Minibinder mutations at the surface of a MoaD/ThiS family protein

A phenylalanine on a β-strand marks this site, with leucines and isoleucines nearby and a pair of prolines leading into the C-terminal tail. The target is a MoaD/ThiS family protein from Chloroflexota, possibly one domain of a longer chain, and a 68-residue minibinder meets it with its first and third helices. None of these binders has been made or assayed, so every structure and outcome here is computed.

Target sequence: MASGVAASGDEVCVMLVKVELLGDLGKSTEGGDKKVDIEVDEGITVGEVLERLGVTREQTWNAAMNGNLAYSTDIVTKDATLIVFPPIAGG

Starting binder: SNEEAKVRTLWTHAQGYYENLSDKARKKVRKIFDAMRKIMSKPNLTEKDIERARRLFEKFIRIAVELQ

Predicted starting complex, target first:
Amino acid sequence: MASGVAASGDEVCVMLVKVELLGDLGKSTEGGDKKVDIEVDEGITVGEVLERLGVTREQTWNAAMNGNLAYSTDIVTKDATLIVFPPIAGG
Amino acid sequence: SNEEAKVRTLWTHAQGYYENLSDKARKKVRKIFDAMRKIMSKPNLTEKDIERARRLFEKFIRIAVELQ
């Protein structure tokens, strides 16, 4: 049976992530925006999201994902809100 | 619990930021910081305490970073 309906599977589940970049971290983004909504594939890490937004590995940062401290290797959850903040300037 | 440990780490960050602020800047965030301190001083944190502490941290950090 030849069907014109090929189940072309969605090979990617896309989710919207809301990112707020505090302090000078927002200067790294394309438009200089501190609040960015980004569409990403499931399985992406916090670090990967930030790299896509222009926050480089040379920058140090901390992140809270949905109000919990999150690390670069943590998998971003669906509908996540990320608040990214710089480390303490000094002692 | 794991969730309580995560909130304790957030509290450590909040304390560091607060200590780094000028006296003028501290006044702007004192209510938020004191509310979080009150929660974190309890011998046991409920789930509601943990959730409230997270929300207070979010309010705190948004202001504190701009005052740093």

Every mutation is in the binder, and each mutant is compared with the parent sequence, meaning the best design up to that point.

1. Arg62→Met changes a helix 3 residue that lies against the target's Glu20 and Leu22 and forms a salt bridge with Glu20. When it is introduced, the predicted complex is much weaker, and the parent stays. Methionine keeps Leu22 and reaches the target's Ile83, but loses Glu20. The extra nonpolar contact is probably poor compensation for leaving that carboxylate without a partner.

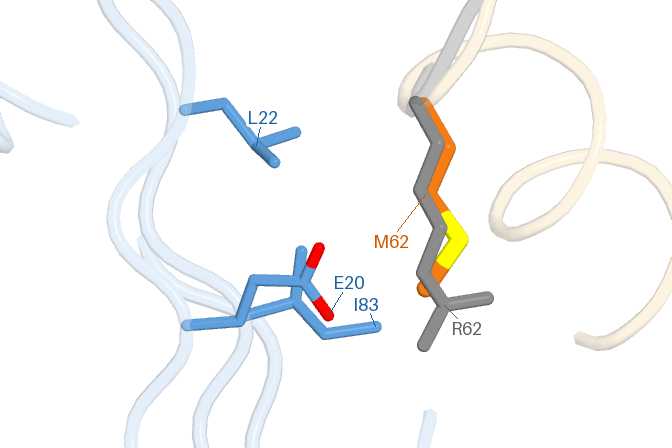
Arg62→Met beside target Glu20, Leu22 and Ile83, with the old side chain gray, the new one orange and target residues blue. In every panel, a dashed line is a polar contact in that particular model; some don't hold up in repeat predictions, and the text doesn't count them.

2. Glu58→Leu replaces a helix 3 glutamate that hydrogen-bonds to the backbone of target Gly67 and touches Ile83. The model says this strengthens the interface, and the mutant becomes the parent sequence. Leucine rests against both target residues, while binder Lys6 picks up the target's Leu69. The hydrogen bond is gone, but a hydrocarbon side chain likely suits the spot beside Ile83 better than a partly buried charge.

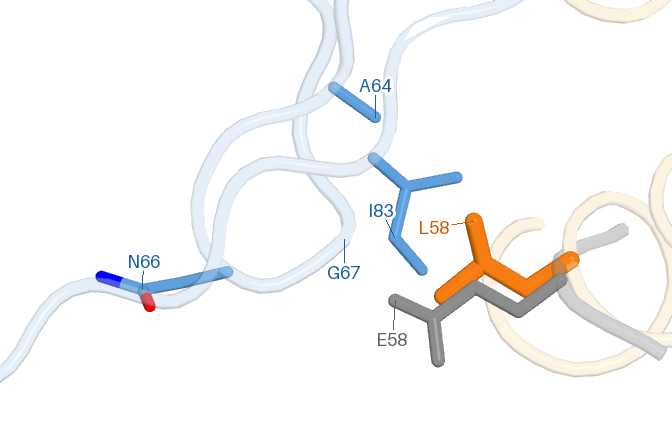
Glu58→Leu with target Ala64, Asn66, Gly67 and Ile83.

3. His13→Met + Tyr17→His alters two helix 1 positions. His13 touches the target's Phe85, while Tyr17 leans on Ile88 and hydrogen-bonds to the backbone of Pro86 and Pro87. This form is predicted to grip the target more tightly, and both mutations are carried forward. Met13 spans target Asn62 and Phe85, His17 retains Ile88 and the Pro86 bond, and binder Lys6 gains a bond to the target's Leu69 backbone. Flexible methionine may fit the phenyl ring better, though neither mutation can be credited alone.

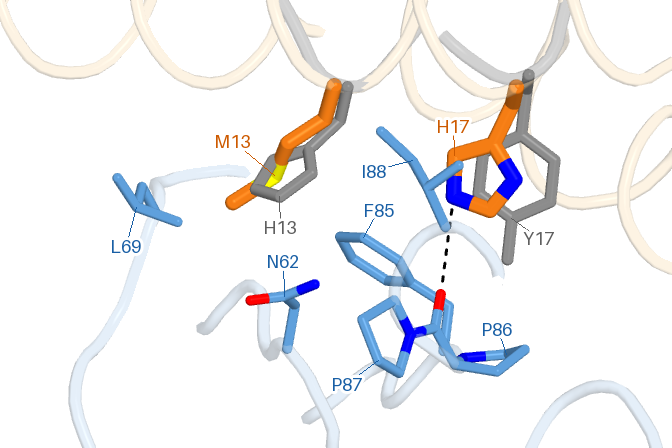
His13→Met + Tyr17→His with target Asn62, Leu69, Phe85, Pro86, Pro87 and Ile88.

4. Arg54→Val concerns a helix 3 arginine that lies along the target's Asn68 and hydrogen-bonds to it. With valine introduced, the modelled complex is weaker, so the parent is kept. Val54 touches target Gly67 instead, and binder Val65 gains Gly23. A valine side chain cannot hydrogen-bond, and losing the link to Asn68 is the likely cost.

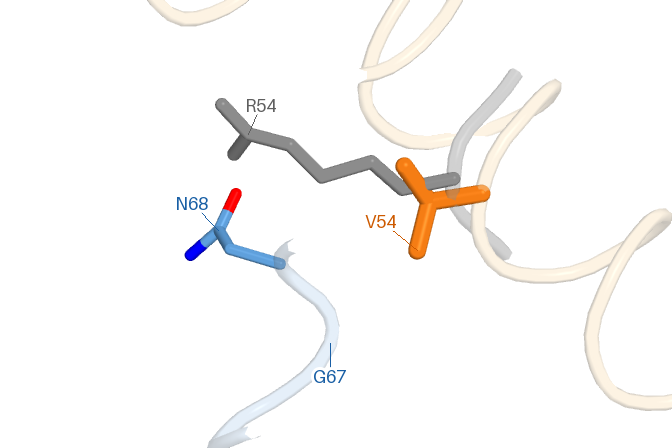
Arg54→Val with target Gly67 and Asn68.

5. Arg54→Phe puts an aromatic ring in place of the same partner of target Asn68. The model says it weakens the interface greatly, and the parent stands. The ring touches the target's Ala64, Gly67, Asn68, Leu69 and Phe85, but the binder shifts. Its Leu10 and Leu58 now meet Phe85, while Lys6, Thr9 and Leu10 lose their grip on Leu69. The ring appears to win its contacts by displacing helix 1, without replacing the hydrogen bond.

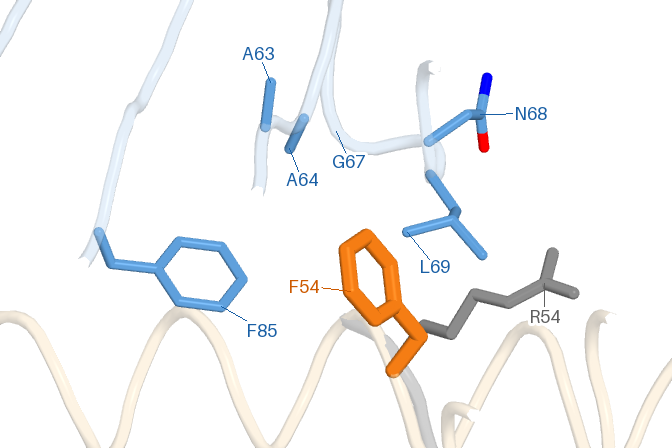
Arg54→Phe, with the old binder laid onto the new pose, beside target Ala63, Ala64, Gly67, Asn68, Leu69 and Phe85.

6. Phe57→His swaps the helix 3 ring that sits against the target's Phe85. The His57 form is expected to hold the target less tightly and is not kept. Histidine still meets Phe85, and binder Met13 adds target Leu69, so no lost contact explains the result. A smaller, more polar ring is presumably a poorer match for this nonpolar surface.

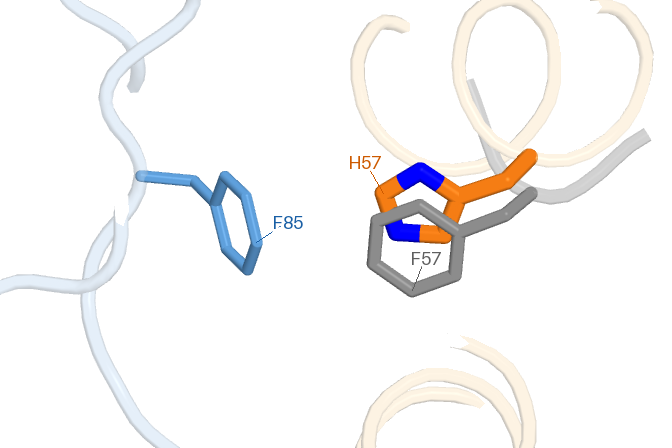
Phe57→His with target Phe85.

7. Leu10→Met + Phe57→Trp changes a helix 1 contact with target Leu69 along with the ring facing Phe85. When both are introduced, the computed complex is far weaker, leaving the parent in place. Met10 keeps Leu69, Trp57 touches Leu69 and Phe85, and binder Val65 reaches Ile88. However, binder Lys6 no longer lies against Leu69, Ile61 leaves Leu22, and His17 loses its Pro86 bond. The bulky indole may unsettle its neighbours, but the methionine could also contribute.

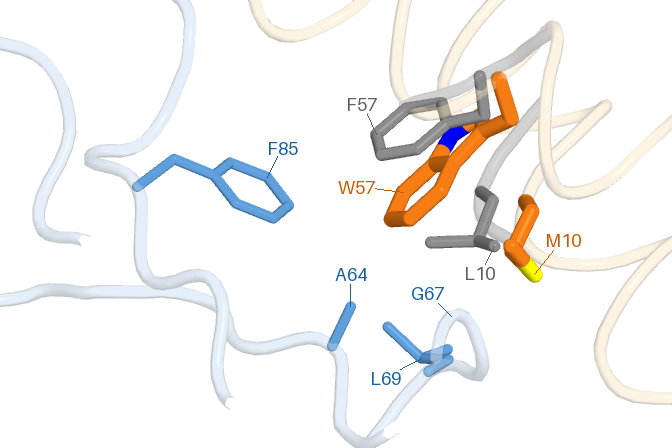
Leu10→Met + Phe57→Trp with target Ala64, Gly67, Leu69 and Phe85.

8. Lys6→Val + His17→Met acts on both ends of the helix 1 contact. Lys6 touches target Leu69 and bonds to its backbone, and His17 touches Ile88 and bonds to the Pro86 backbone. The model rates this interface as much weaker, and the parent is retained. It finds no reliable placement for the binder, so new contacts cannot be described. Removing both polar anchors may be responsible, although their shares cannot be separated.

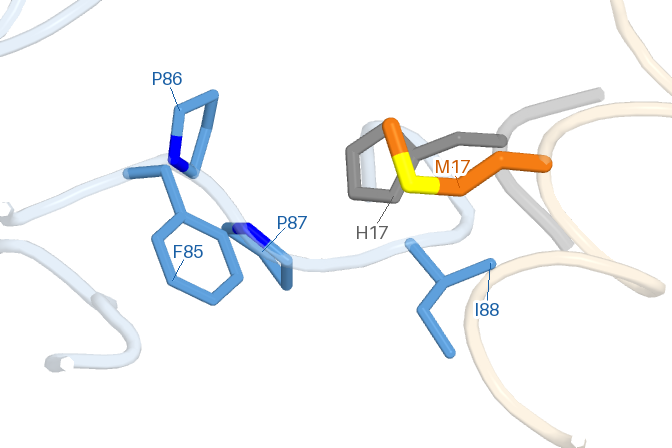
The His17→Met mutation with target Phe85, Pro86, Pro87 and Ile88.

9. Gly16→Ile + Arg62→His replaces a helix 1 glycine that only grazes target Ile88, and the arginine that pairs with Glu20 and touches Leu22. This form is predicted to grip less tightly and is dropped. Ile16 settles against Ile88, while His62 hydrogen-bonds to Glu20 and touches Ile83 but not Leu22. As with methionine at 62, the salt bridge disappears. A largely neutral histidine may be an incomplete substitute, though the effect of Ile16 is unresolved.

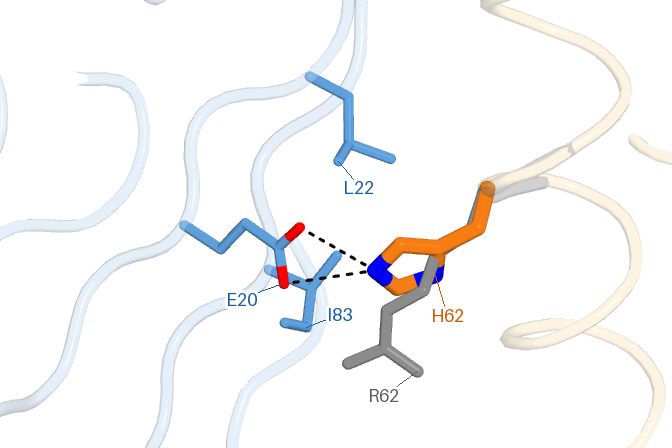
The Arg62→His mutation with target Glu20, Leu22 and Ile83.

10. Phe57→Tyr adds a hydroxyl to the ring facing target Phe85. Once it is introduced, the predicted complex is much weaker, so phenylalanine stays. Tyr57 still meets Phe85, but binder Met13 loses that ring and His17 loses its bond to target Pro86. Taken with the histidine mutant, this suggests a snug site with little tolerance for polar atoms.

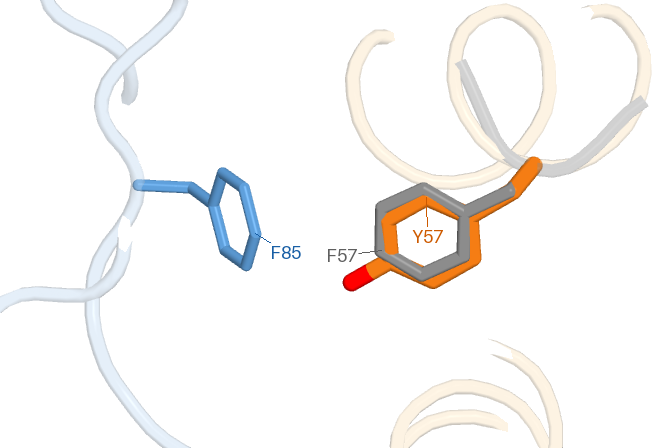
Phe57→Tyr with target Phe85.

11. His17→Leu + Phe57→Trp changes the histidine that engages target Pro86 and Ile88, together with the partner of Phe85. The model says the pair weakens the interface severely, and neither is kept. Leu17 holds Ile88 without the Pro86 bond, and Trp57 spreads over the target's Ala64, Leu69 and Phe85. New contacts appear, including a backbone bond from binder Asn20 to target Gly91, but binder Lys6 releases Leu69 and Met13 leaves target Asn62. Both Trp57 mutants disturb Lys6, hinting at crowding, though neither isolates the tryptophan.

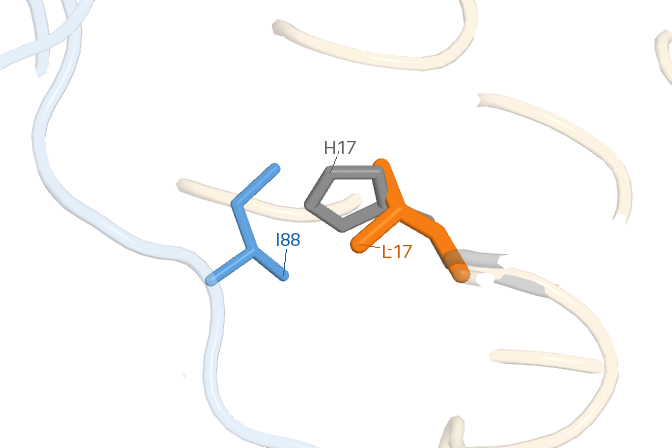
The His17→Leu mutation, with the old binder laid onto the new pose, beside target Ile88.

12. Arg54→Asn shortens the side chain that lies along target Asn68 and hydrogen-bonds to it. The Asn54 form is predicted to grip more tightly and becomes the parent sequence. Asparagine keeps the hydrogen bond while giving up the rest of that contact. Since valine and phenylalanine both lack the bond, it is probably what matters here, and a short amide may supply it with less flexibility to freeze out than arginine.

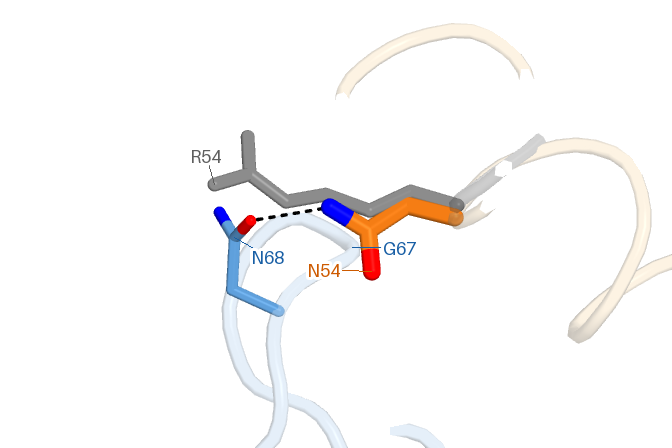
Arg54→Asn with target Gly67 and Asn68.

13. Lys6→Trp replaces the helix 1 lysine that touches target Leu69 and bonds to its backbone. With tryptophan introduced, the modelled complex is far weaker, and the parent stands. The indole meets the target's Asn62, Leu69 and Phe85, but the backbone bond goes. Binder Thr9 and Leu10 also leave Leu69, and Asn54 loses target Asn68. As with Phe54, a large ring seems to gather contacts at its neighbours' expense.

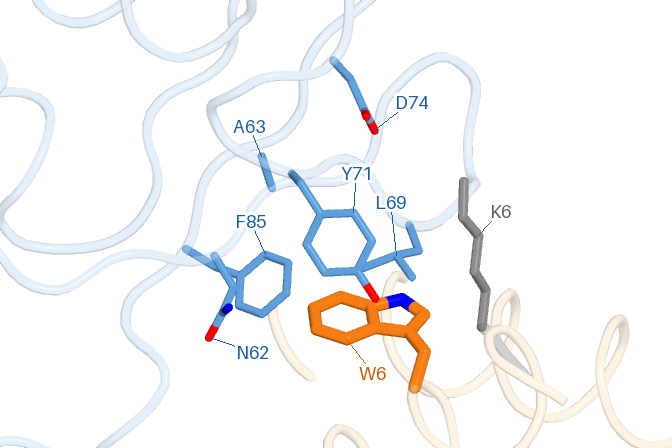
Lys6→Trp with target Asn62, Ala63, Leu69, Tyr71, Asp74 and Phe85.

14. Asn20→Met + Leu58→Arg changes a helix 1 residue that just brushes target Ile88 and Ala89, and the leucine resting on Gly67 and Ile83. The model says the interface is greatly weakened, so the parent is unchanged. Met20 lies against Ile88, and Arg58 keeps both of leucine's partners while bonding to the Gly67 backbone. These contacts do not explain the drop. A charge beside Ile83 may be costly, as inferred for glutamate, but Met20 cannot be excluded.

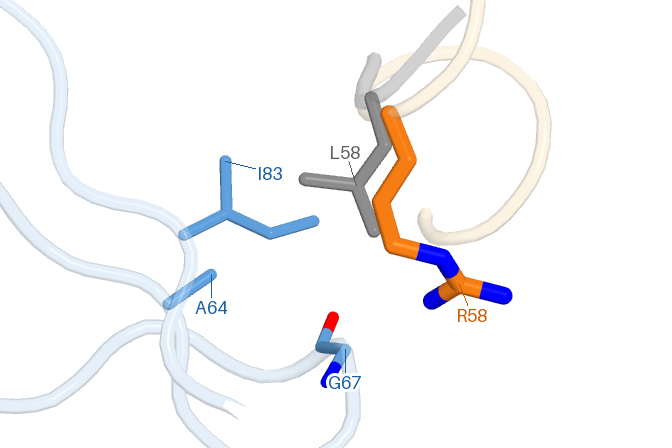
The Leu58→Arg mutation with target Ala64, Gly67 and Ile83.

15. Glu66→Tyr replaces a glutamate near the end of helix 3 that forms a salt bridge with target Lys34. The Tyr66 form is expected to grip about as tightly, and the parent keeps its glutamate. Tyrosine lies against the target's Leu22 and Gly23 and bonds to the Gly23 backbone. These contacts seem a roughly even trade for a salt bridge at the rim.

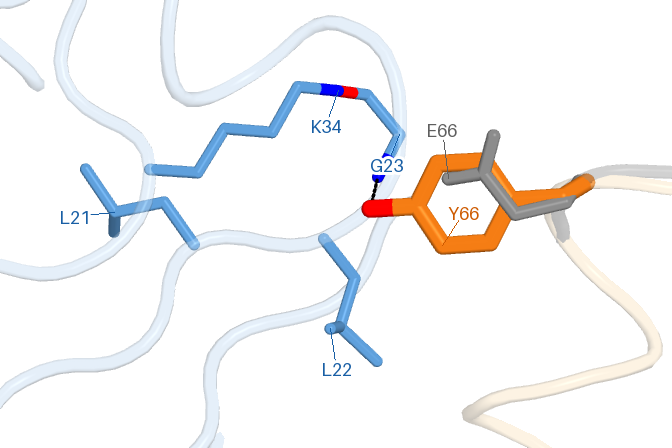
Glu66→Tyr with target Leu21, Leu22, Gly23 and Lys34.

16. Thr9→Tyr + Leu10→Ala alters two helix 1 residues that both touch target Leu69. When they are introduced, the computed complex is much weaker, and the parent stays. Both still reach Leu69, and binder Lys6 gains target Tyr71 and a salt bridge with Asp74. Yet binder His17 loses its Pro86 bond, Leu58 leaves Ile83 and Arg62 leaves Leu22. Reshaping this corner may loosen the fit further along, though neither mutation is tested alone.

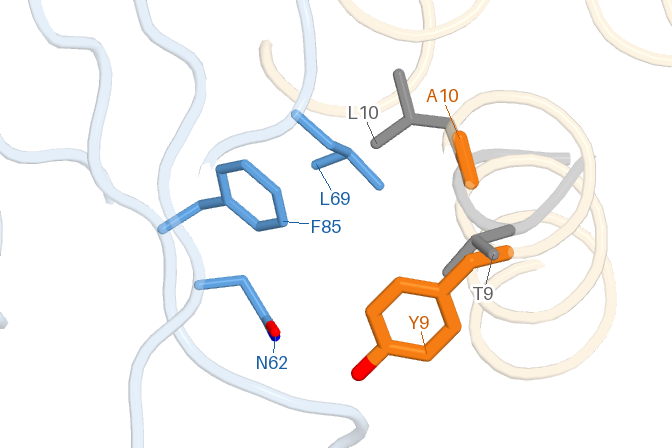
Thr9→Tyr + Leu10→Ala with target Asn62, Leu69 and Phe85.

The best design overall is mutant 12, carrying His13→Met + Tyr17→His + Arg54→Asn + Glu58→Leu. It is predicted to bind far better than the starting design, with a confidently modelled interface.

Final binder: SNEEAKVRTLWTMAQGHYENLSDKARKKVRKIFDAMRKIMSKPNLTEKDIERANRLFLKFIRIAVELQ

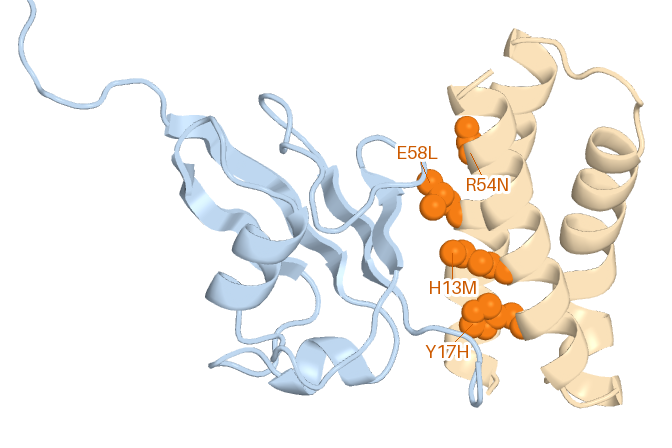
The whole final complex, with the target pale blue, the binder pale orange and side chains that differ from the start as orange spheres.

For this target, the predictions favor a close-fitting nonpolar centre. Binder Phe57, Met13 and Ile61 surround target Phe85, with phenylalanine preferred at 57. Leucine suits position 58 beside target Ile83, Ile61 and Val65 cover Leu22, and Thr9 and Leu10 meet Leu69, although Ile61 and Val65 are never varied.

Around that centre, they favor specific polar partners: binder Arg62 for target Glu20, a short hydrogen-bonding Asn54 for Asn68, and Lys6 and His17 for the backbone at Leu69 and Pro86. Support for His17 comes only from paired mutations. Position 66 accepts either glutamate or tyrosine.

The predictions disfavor large aromatic rings at binder positions 6 and 54, polar rings and probably tryptophan at 57, probably a charge at 58, and nonpolar replacements for the polar anchors. In these models, extra contacts at one position seldom pay when they pull other residues off the target.